Biochemist: The target is a bacterial carbonic anhydrase: MNNIFTIPNDKLDMHECPLVVIKCIDFRFRQTDQEFVERCLGFDNFDLFAWPGAAKDVLKNNGFKTSFIEYVVAVSRGLHKVKKLLLLWHWDCGAYGGSKAFSSAEEEKAAYLKDISIVKDMLSKELPGDLEIIMAYSKIGPQGLEYCVVE

The starting minibinder is: FTLSEAERREIARRVDAASGVEDPSVISARMILDAAAVLKRAGGPGVSDRQLRRRAFELLREVYRERRAQ

A model of the two together, with the target as the first chain:
């Protein structure tokens, strides 16, 4: 008798997808980030690059930035034909010291927006021009998580 | 898939109304879903909700970029 748990998977013949998502490993946002990408933005298929402080580490860690760019270019773009890159910040981020490190929600938002702008500018110069860069964040609001795209 | 002029103007009105209340560089998830509903009226049979949301998102980004460039 075997105890094999089988899950059907209709994506095994697929080798292309439109999007790569870069986000933090923070478990509190795993399901809600996926719901935002799938149900709001409409992407059922995406590569995932998850790292502690993910998008913020592009600013601080040149080794991470180099590896991230290499994998996005070689794998997501080169093999999977990805055309869009989503960098997703989350609220109460440990890489910023959590929400407690800010005196207000407005200061926390401003810190994320500042880094979003810097990272977008940096990656626009270093990534192939045919990759569209999308910046977004989640915010903890009074009725749950609020997701926003930054243009 | 094409939009009527009235539908394009409705989306632009929604962006303009949001810019009076929200940061003009920010597109909320609600705005994306609302714009997708506008596009659903323009879509014919066989246009999936996923396709509508992607198109609404792309159109909103264009409108927001246009407003910022002015």
């Amino acid at each position: 008798m075997n105890n094999i748990f089988t899950i059907p998977n209709d994506k095994l013949d697929m080798h292309e997808c439109p999007l790569v998502v870069i986000k933090c490993i923070d478990f509190r946002f795993r399901q809600t980030d996926q719901e935002f990408v799938e149900r709001c933005l409409g992407f059922d298929n995406f590569d995932l690059f998850a790292w502690p402080g993910a998008a913020k580490d592009v600013l601080k860690n040149n080794g991470f930035k180099t590896s991230f760019i290499e994998y996005v270019v070689a794998v997501s773009r080169g093999l999977h034909k990805v055309k869009k890159l989503l960098l997703l910040w989350h609220w109460d981020c440990g890489a910023y010291g959590g929400s407690k490190a800010f005196s207000s929600a407005e200061e926390e938002k401003a810190a994320y927006l500042k880094d979003i702008s810097i990272v977008k500018d940096m990656l626009s110069k270093e990534l192939p021009g045919d990759l569209e860069i999308i910046m977004a964040y989640s915010k903890i609001g009074p009725q749950g998580l609020e997701y926003c795209v930054v243009e | 898939f094409t939009l009527s002029e009235a539908e394009r103007r409705e989306i632009a009105r929604r962006v303009d109304a949001a810019s009076g209340v929200e940061d003009p560089s920010v597109i909320s998830a609600r705005m994306i879903l609302d714009a997708a509903a506008v596009l659903k009226r323009a879509g014919g049979p066989g246009v999936s909700d996923r396709q509508l949301r992607r198109r609404a998102f792309e159109l909103l980004r264009e409108v927001y970029r246009e407003r910022r460039a002015q």

Structural biologist: All structures and effects here are computed, not measured in experiments.

Biochemist: What does the first step, L33I/R61W, do to the binder?

Structural biologist: Predicted binding is much weaker. Originally, binder Leu33 rests against target Cys40, and binder Arg61 forms salt bridges with target Glu132 and Glu151. Tryptophan cannot supply that charge, which may matter, but the variant has no reliable pose to inspect.

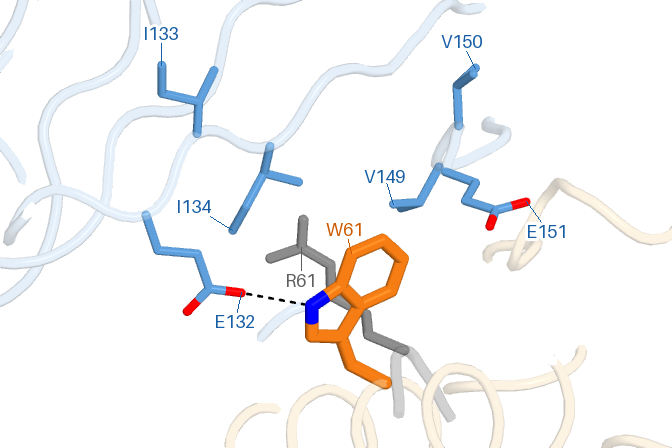
R61W near target Glu132 and Glu151, with the old side chain gray, the new one orange and target residues blue. In every panel, a dashed line is a polar contact in that particular model; some don't hold up in repeat predictions, and the text doesn't count them.

Biochemist: What about A29L/R50E/F57I/R68E?

Structural biologist: The predicted effect is strongly negative, and the binder's placement is uncertain. Binder Arg50 and Arg68 originally meet target Asp44 and Glu151, so glutamates could be repelled. Leucine might also crowd the spot where binder Ala29 touches target Phe36 and Tyr147.

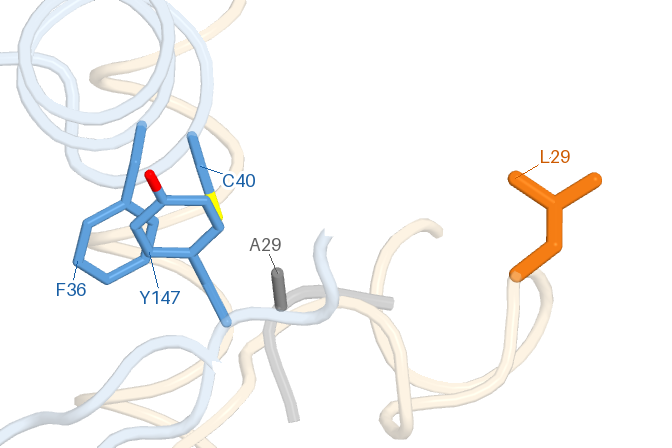
A29L beside target Phe36, Cys40 and Tyr147.

Biochemist: And S25T/L33Q/R50S/E62R?

Structural biologist: The modelled interaction gets weaker, with no dependable pose. Glutamine would put a polar group where binder Leu33 covers target Cys40, a plausible cost, though the four mutations cannot be separated.

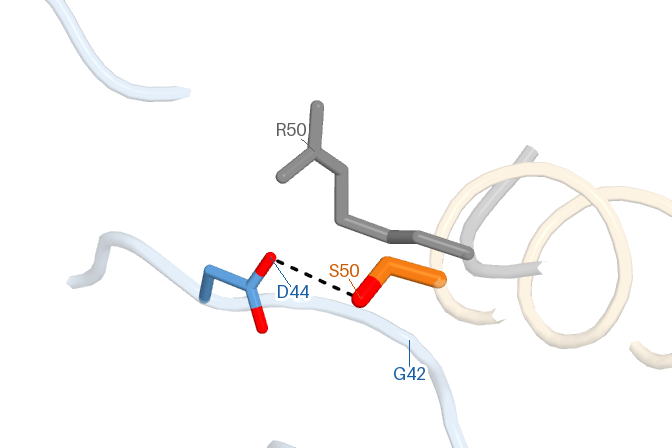
R50S beside target Gly42 and Asp44.

Biochemist: How does I27E/S28N/R53K/R61K fare?

Structural biologist: It is predicted to diminish binding sharply, leaving the new contacts unclear. Binder Ile27 pairs its backbone with target Val149 and touches target Glu151, which could repel a glutamate. Both lysines keep their charge but may miss the arginines' hydrogen bonds to the target backbone at Arg39 and Ile133.

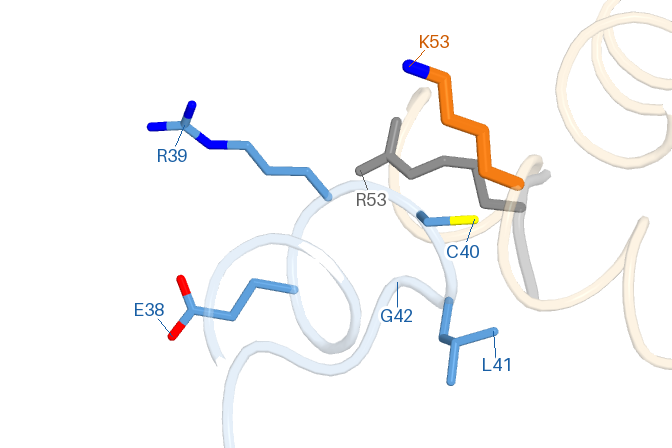
R53K near target Arg39 and Cys40.

Biochemist: What happens with A29V/R53V/E58K/R68Y?

Structural biologist: Predicted binding is far weaker, so the starting design remains our baseline. No trustworthy pose emerges. Valine cannot make binder Arg53's side-chain hydrogen bond to target Arg39, and E58K would replace a salt bridge to target Lys84 with like charges.

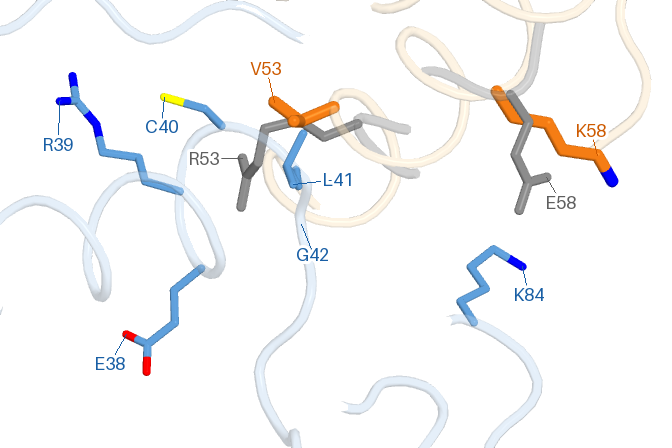
R53V/E58K with target Arg39, Cys40 and Lys84.

Biochemist: What comes of R50S/F57L?

Structural biologist: The modelled interaction gets much stronger, and this becomes the baseline. In the binder's third helix, Ser50 still touches target Gly42 but gives up the salt bridge to Asp44. Binder Leu57 keeps target Val149, whereas phenylalanine also reached Leu41 and Ile134. Losing contacts does not explain the gain, though smaller side chains might let the helix settle more comfortably.

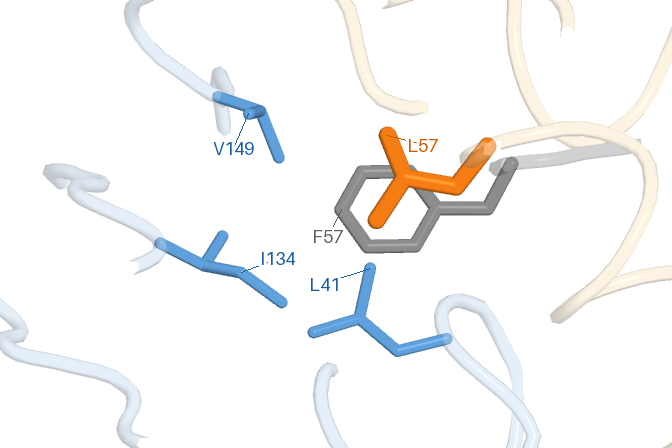
F57L with target Leu41, Ile134 and Val149.

Biochemist: From there, what does S25Y/R54Y do?

Structural biologist: Its predicted effect is strongly negative. Binder Tyr25 keeps the backbone hydrogen bond to target Glu151. Binder Tyr54 retains target Phe43, loses Gly42, and gains Lys84 and a hydrogen bond to Glu132. However, binder Glu58 now lies near that same glutamate, and binder Tyr64 leaves target Glu151, possibly outweighing the additions.

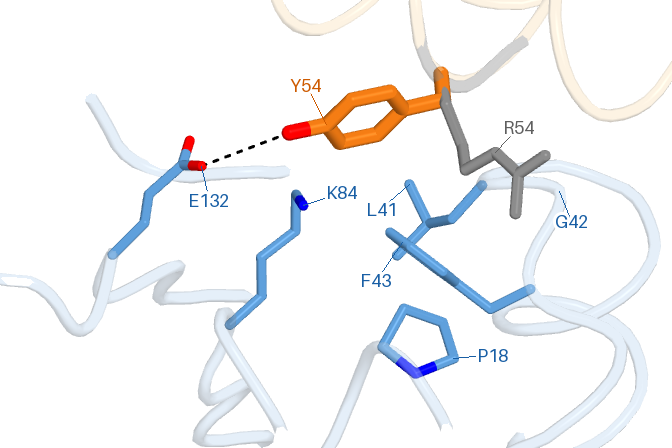
R54Y among target Gly42, Phe43, Lys84 and Glu132.

Biochemist: And L3V/S19F/S25T/Q51E?

Structural biologist: This step is predicted to boost binding, and all four mutations join the baseline. Only Thr25 among them steadily contacts the target, making serine's same backbone hydrogen bond to Glu151. Binder Tyr64 loses its contact there, so the interface offers no clear explanation.

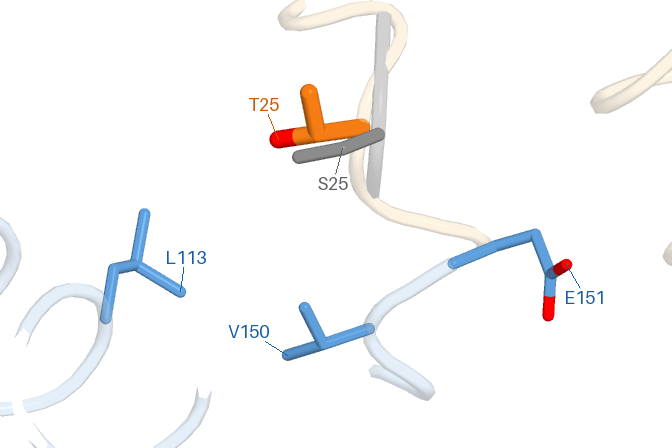
S25T near target Leu113, Val150 and Glu151.

Biochemist: What about A29M/S50A/L57F/E62R?

Structural biologist: Predicted binding is much weaker. Binder Met29 adds contact with target Cys40, and binder Phe57 regains target Leu41 and Ile134. Meanwhile, target Glu151 loses packing from binder Arg65 and a hydrogen bond from binder Arg68. The extra bulk may shift the end of the third helix.

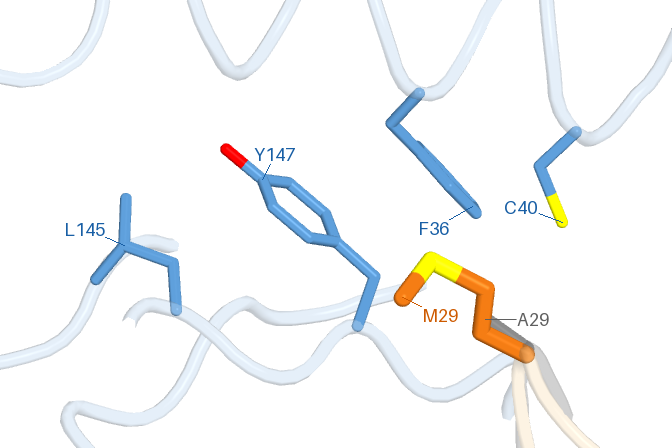
A29M beside target Phe36, Cys40 and Tyr147.

Biochemist: How does D23Y/I27F/S28Y/R68H turn out?

Structural biologist: The modelled interaction gets far weaker, without a settled pose. D23Y removes the charge that pairs with target Lys109 in the baseline. Aromatic rings at binder positions 27 and 28 may also disturb the short strand lying along target Val149.

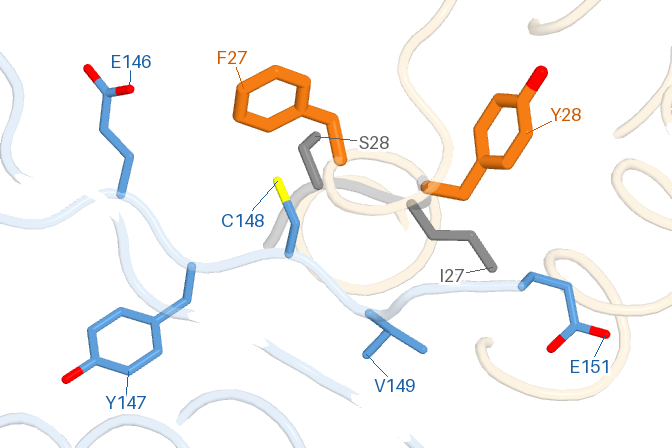
I27F/S28Y along target Tyr147, Cys148, Val149 and Glu151.

Biochemist: And V26L/L33Y/R53K/R61Y?

Structural biologist: That is predicted to diminish binding greatly, and the binder cannot be placed reliably. Binder Val26 and Leu33 normally touch target Cys148 and Cys40, where larger residues might not fit. R61Y also removes the charge serving target Glu132 and Glu151.

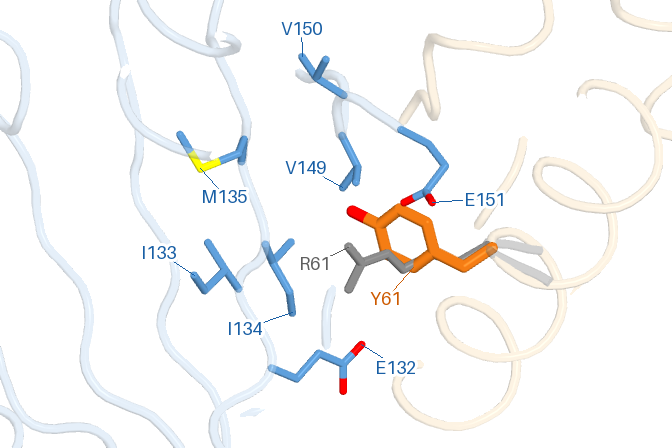
R61Y near target Glu132, Ile134 and Glu151.

Biochemist: What does restoring two starting residues with V3L/S50R do?

Structural biologist: The predicted effect is negative. Binder Arg50 recovers its salt bridge to target Asp44, while position 3 still has no steady target contact. That bridge apparently brings too little to improve the design, although either mutation could cause the decline.

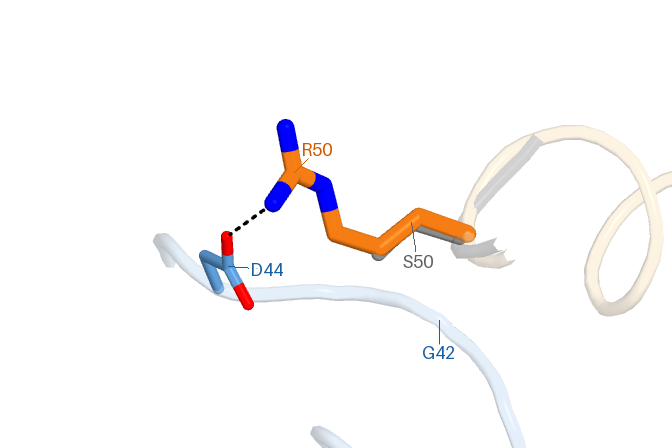
S50R beside target Gly42 and Asp44.

Biochemist: What follows from T25Y/I27D?

Structural biologist: Much weaker predicted binding, with no clear pose. In the baseline, these positions form backbone hydrogen bonds with target Glu151 and Val149. Aspartate suits strands poorly and would bring negative charge toward that glutamate, so it may undo the pairing.

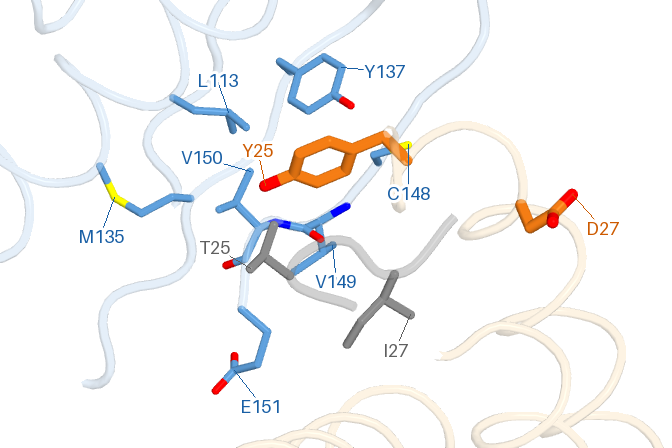
T25Y/I27D near target Val149, Val150 and Glu151.

Biochemist: How about A29I/R53W/R61H/R68Y?

Structural biologist: The modelled interaction gets much weaker, and its geometry is uncertain. Three binder arginines that hydrogen-bond to the target backbone at Arg39, Ile133 and Glu151 are replaced together. The rings probably cannot reproduce their reach and charge.

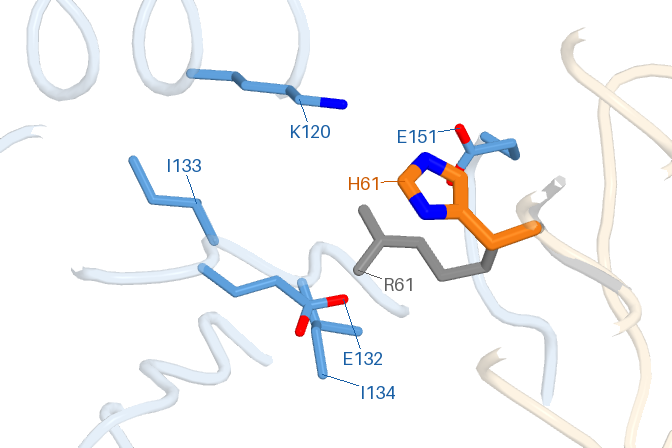
R61H near target Glu132, Ile133 and Glu151.

Biochemist: And A29F/R53K/L57F/E58D?

Structural biologist: The predicted effect is heavily negative, with no convincing placement. Phenylalanines might crowd target Tyr147 and Val149, which binder Ala29 and Leu57 touch. Aspartate may be too short to preserve binder Glu58's salt bridge to target Lys84.

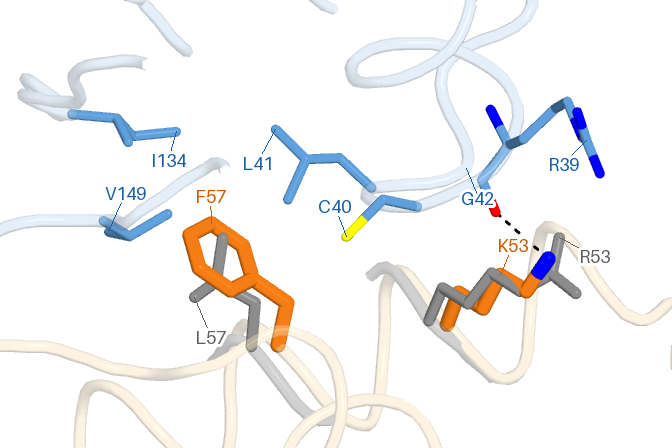
R53K/L57F with target Arg39, Cys40, Ile134 and Val149.

Biochemist: What does T25A/A29R/S50A/E62R give?

Structural biologist: Predicted binding is far weaker. Binder Arg29 keeps the backbone hydrogen bond to target Tyr147 but packs against Cys40 instead of that tyrosine. Both alanines preserve the earlier contacts, and binder Arg62 makes no steady ones. A charge in the largely nonpolar site around position 29 is one plausible cause.

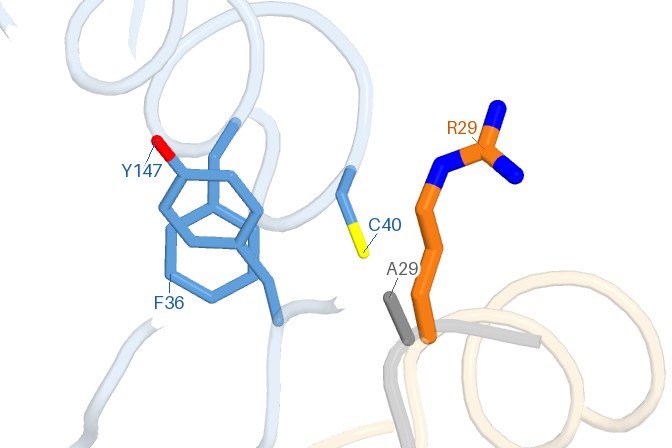
A29R beside target Phe36, Cys40 and Tyr147.

Biochemist: And R9A/T25A?

Structural biologist: Predicted binding is essentially unchanged, and the baseline stays. Binder position 9 has no steady target contact either way, and Ala25 keeps the hydrogen bond to target Glu151. That bond uses the backbone, which probably makes threonine's hydroxyl dispensable.

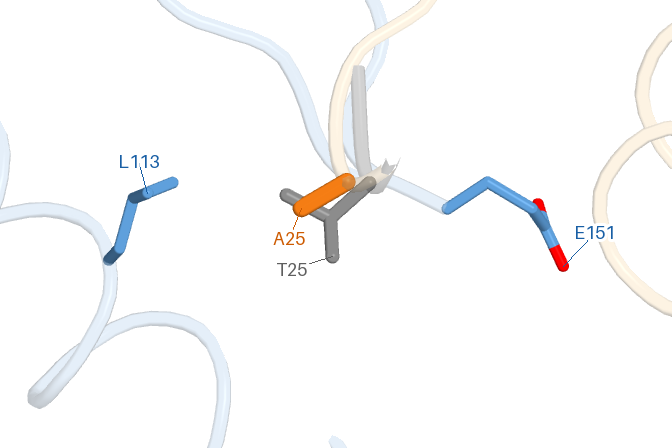
T25A near target Leu113 and Glu151.

Biochemist: Which design is best overall?

Structural biologist: The one carrying L3V/S19F/S25T/R50S/Q51E/F57L, with a confidently modelled interface and much stronger predicted binding than the start: FTVSEAERREIARRVDAAFGVEDPTVISARMILDAAAVLKRAGGPGVSDSELRRRALELLREVYRERRAQ

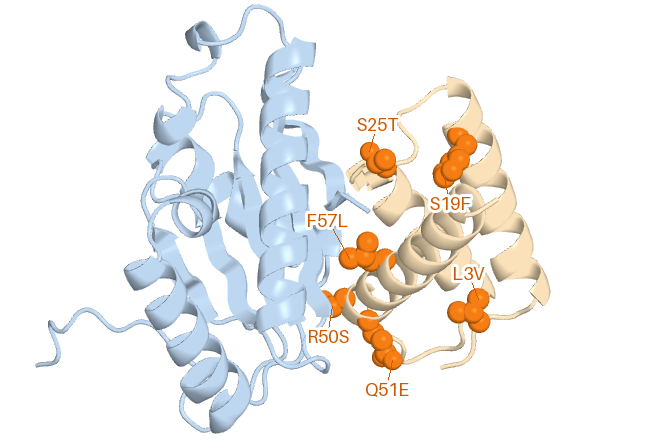
The final complex, with the target pale blue, the binder pale orange and side chains differing from the start as orange spheres.

Biochemist: So what does this target want from a binder?

Structural biologist: The predictions favor backbone pairing from binder positions 25, 27 and 29 to target Glu151, Val149 and Tyr147, with a small residue at 25, isoleucine at 27 and alanine at 29. Aliphatic binder residues supply the packing: Val26 against target Cys148, and Ile32 and Leu33 against target Cys40.

On the binder's third helix, they favor Ser50 together with Leu57, arginines at 53 and 54 for the target backbone at Arg39 and Gly42, and glutamate at 58 for target Lys84. Binder Arg61, Arg65 and Arg68 gather around target Glu151, with Arg61 also reaching target Glu132.

They argue against bulk at binder position 29, acids at 27, replacing Arg53, Arg61 or Arg68, and adding contacts for their own sake. Since every step combines mutations, each single-position preference remains an inference.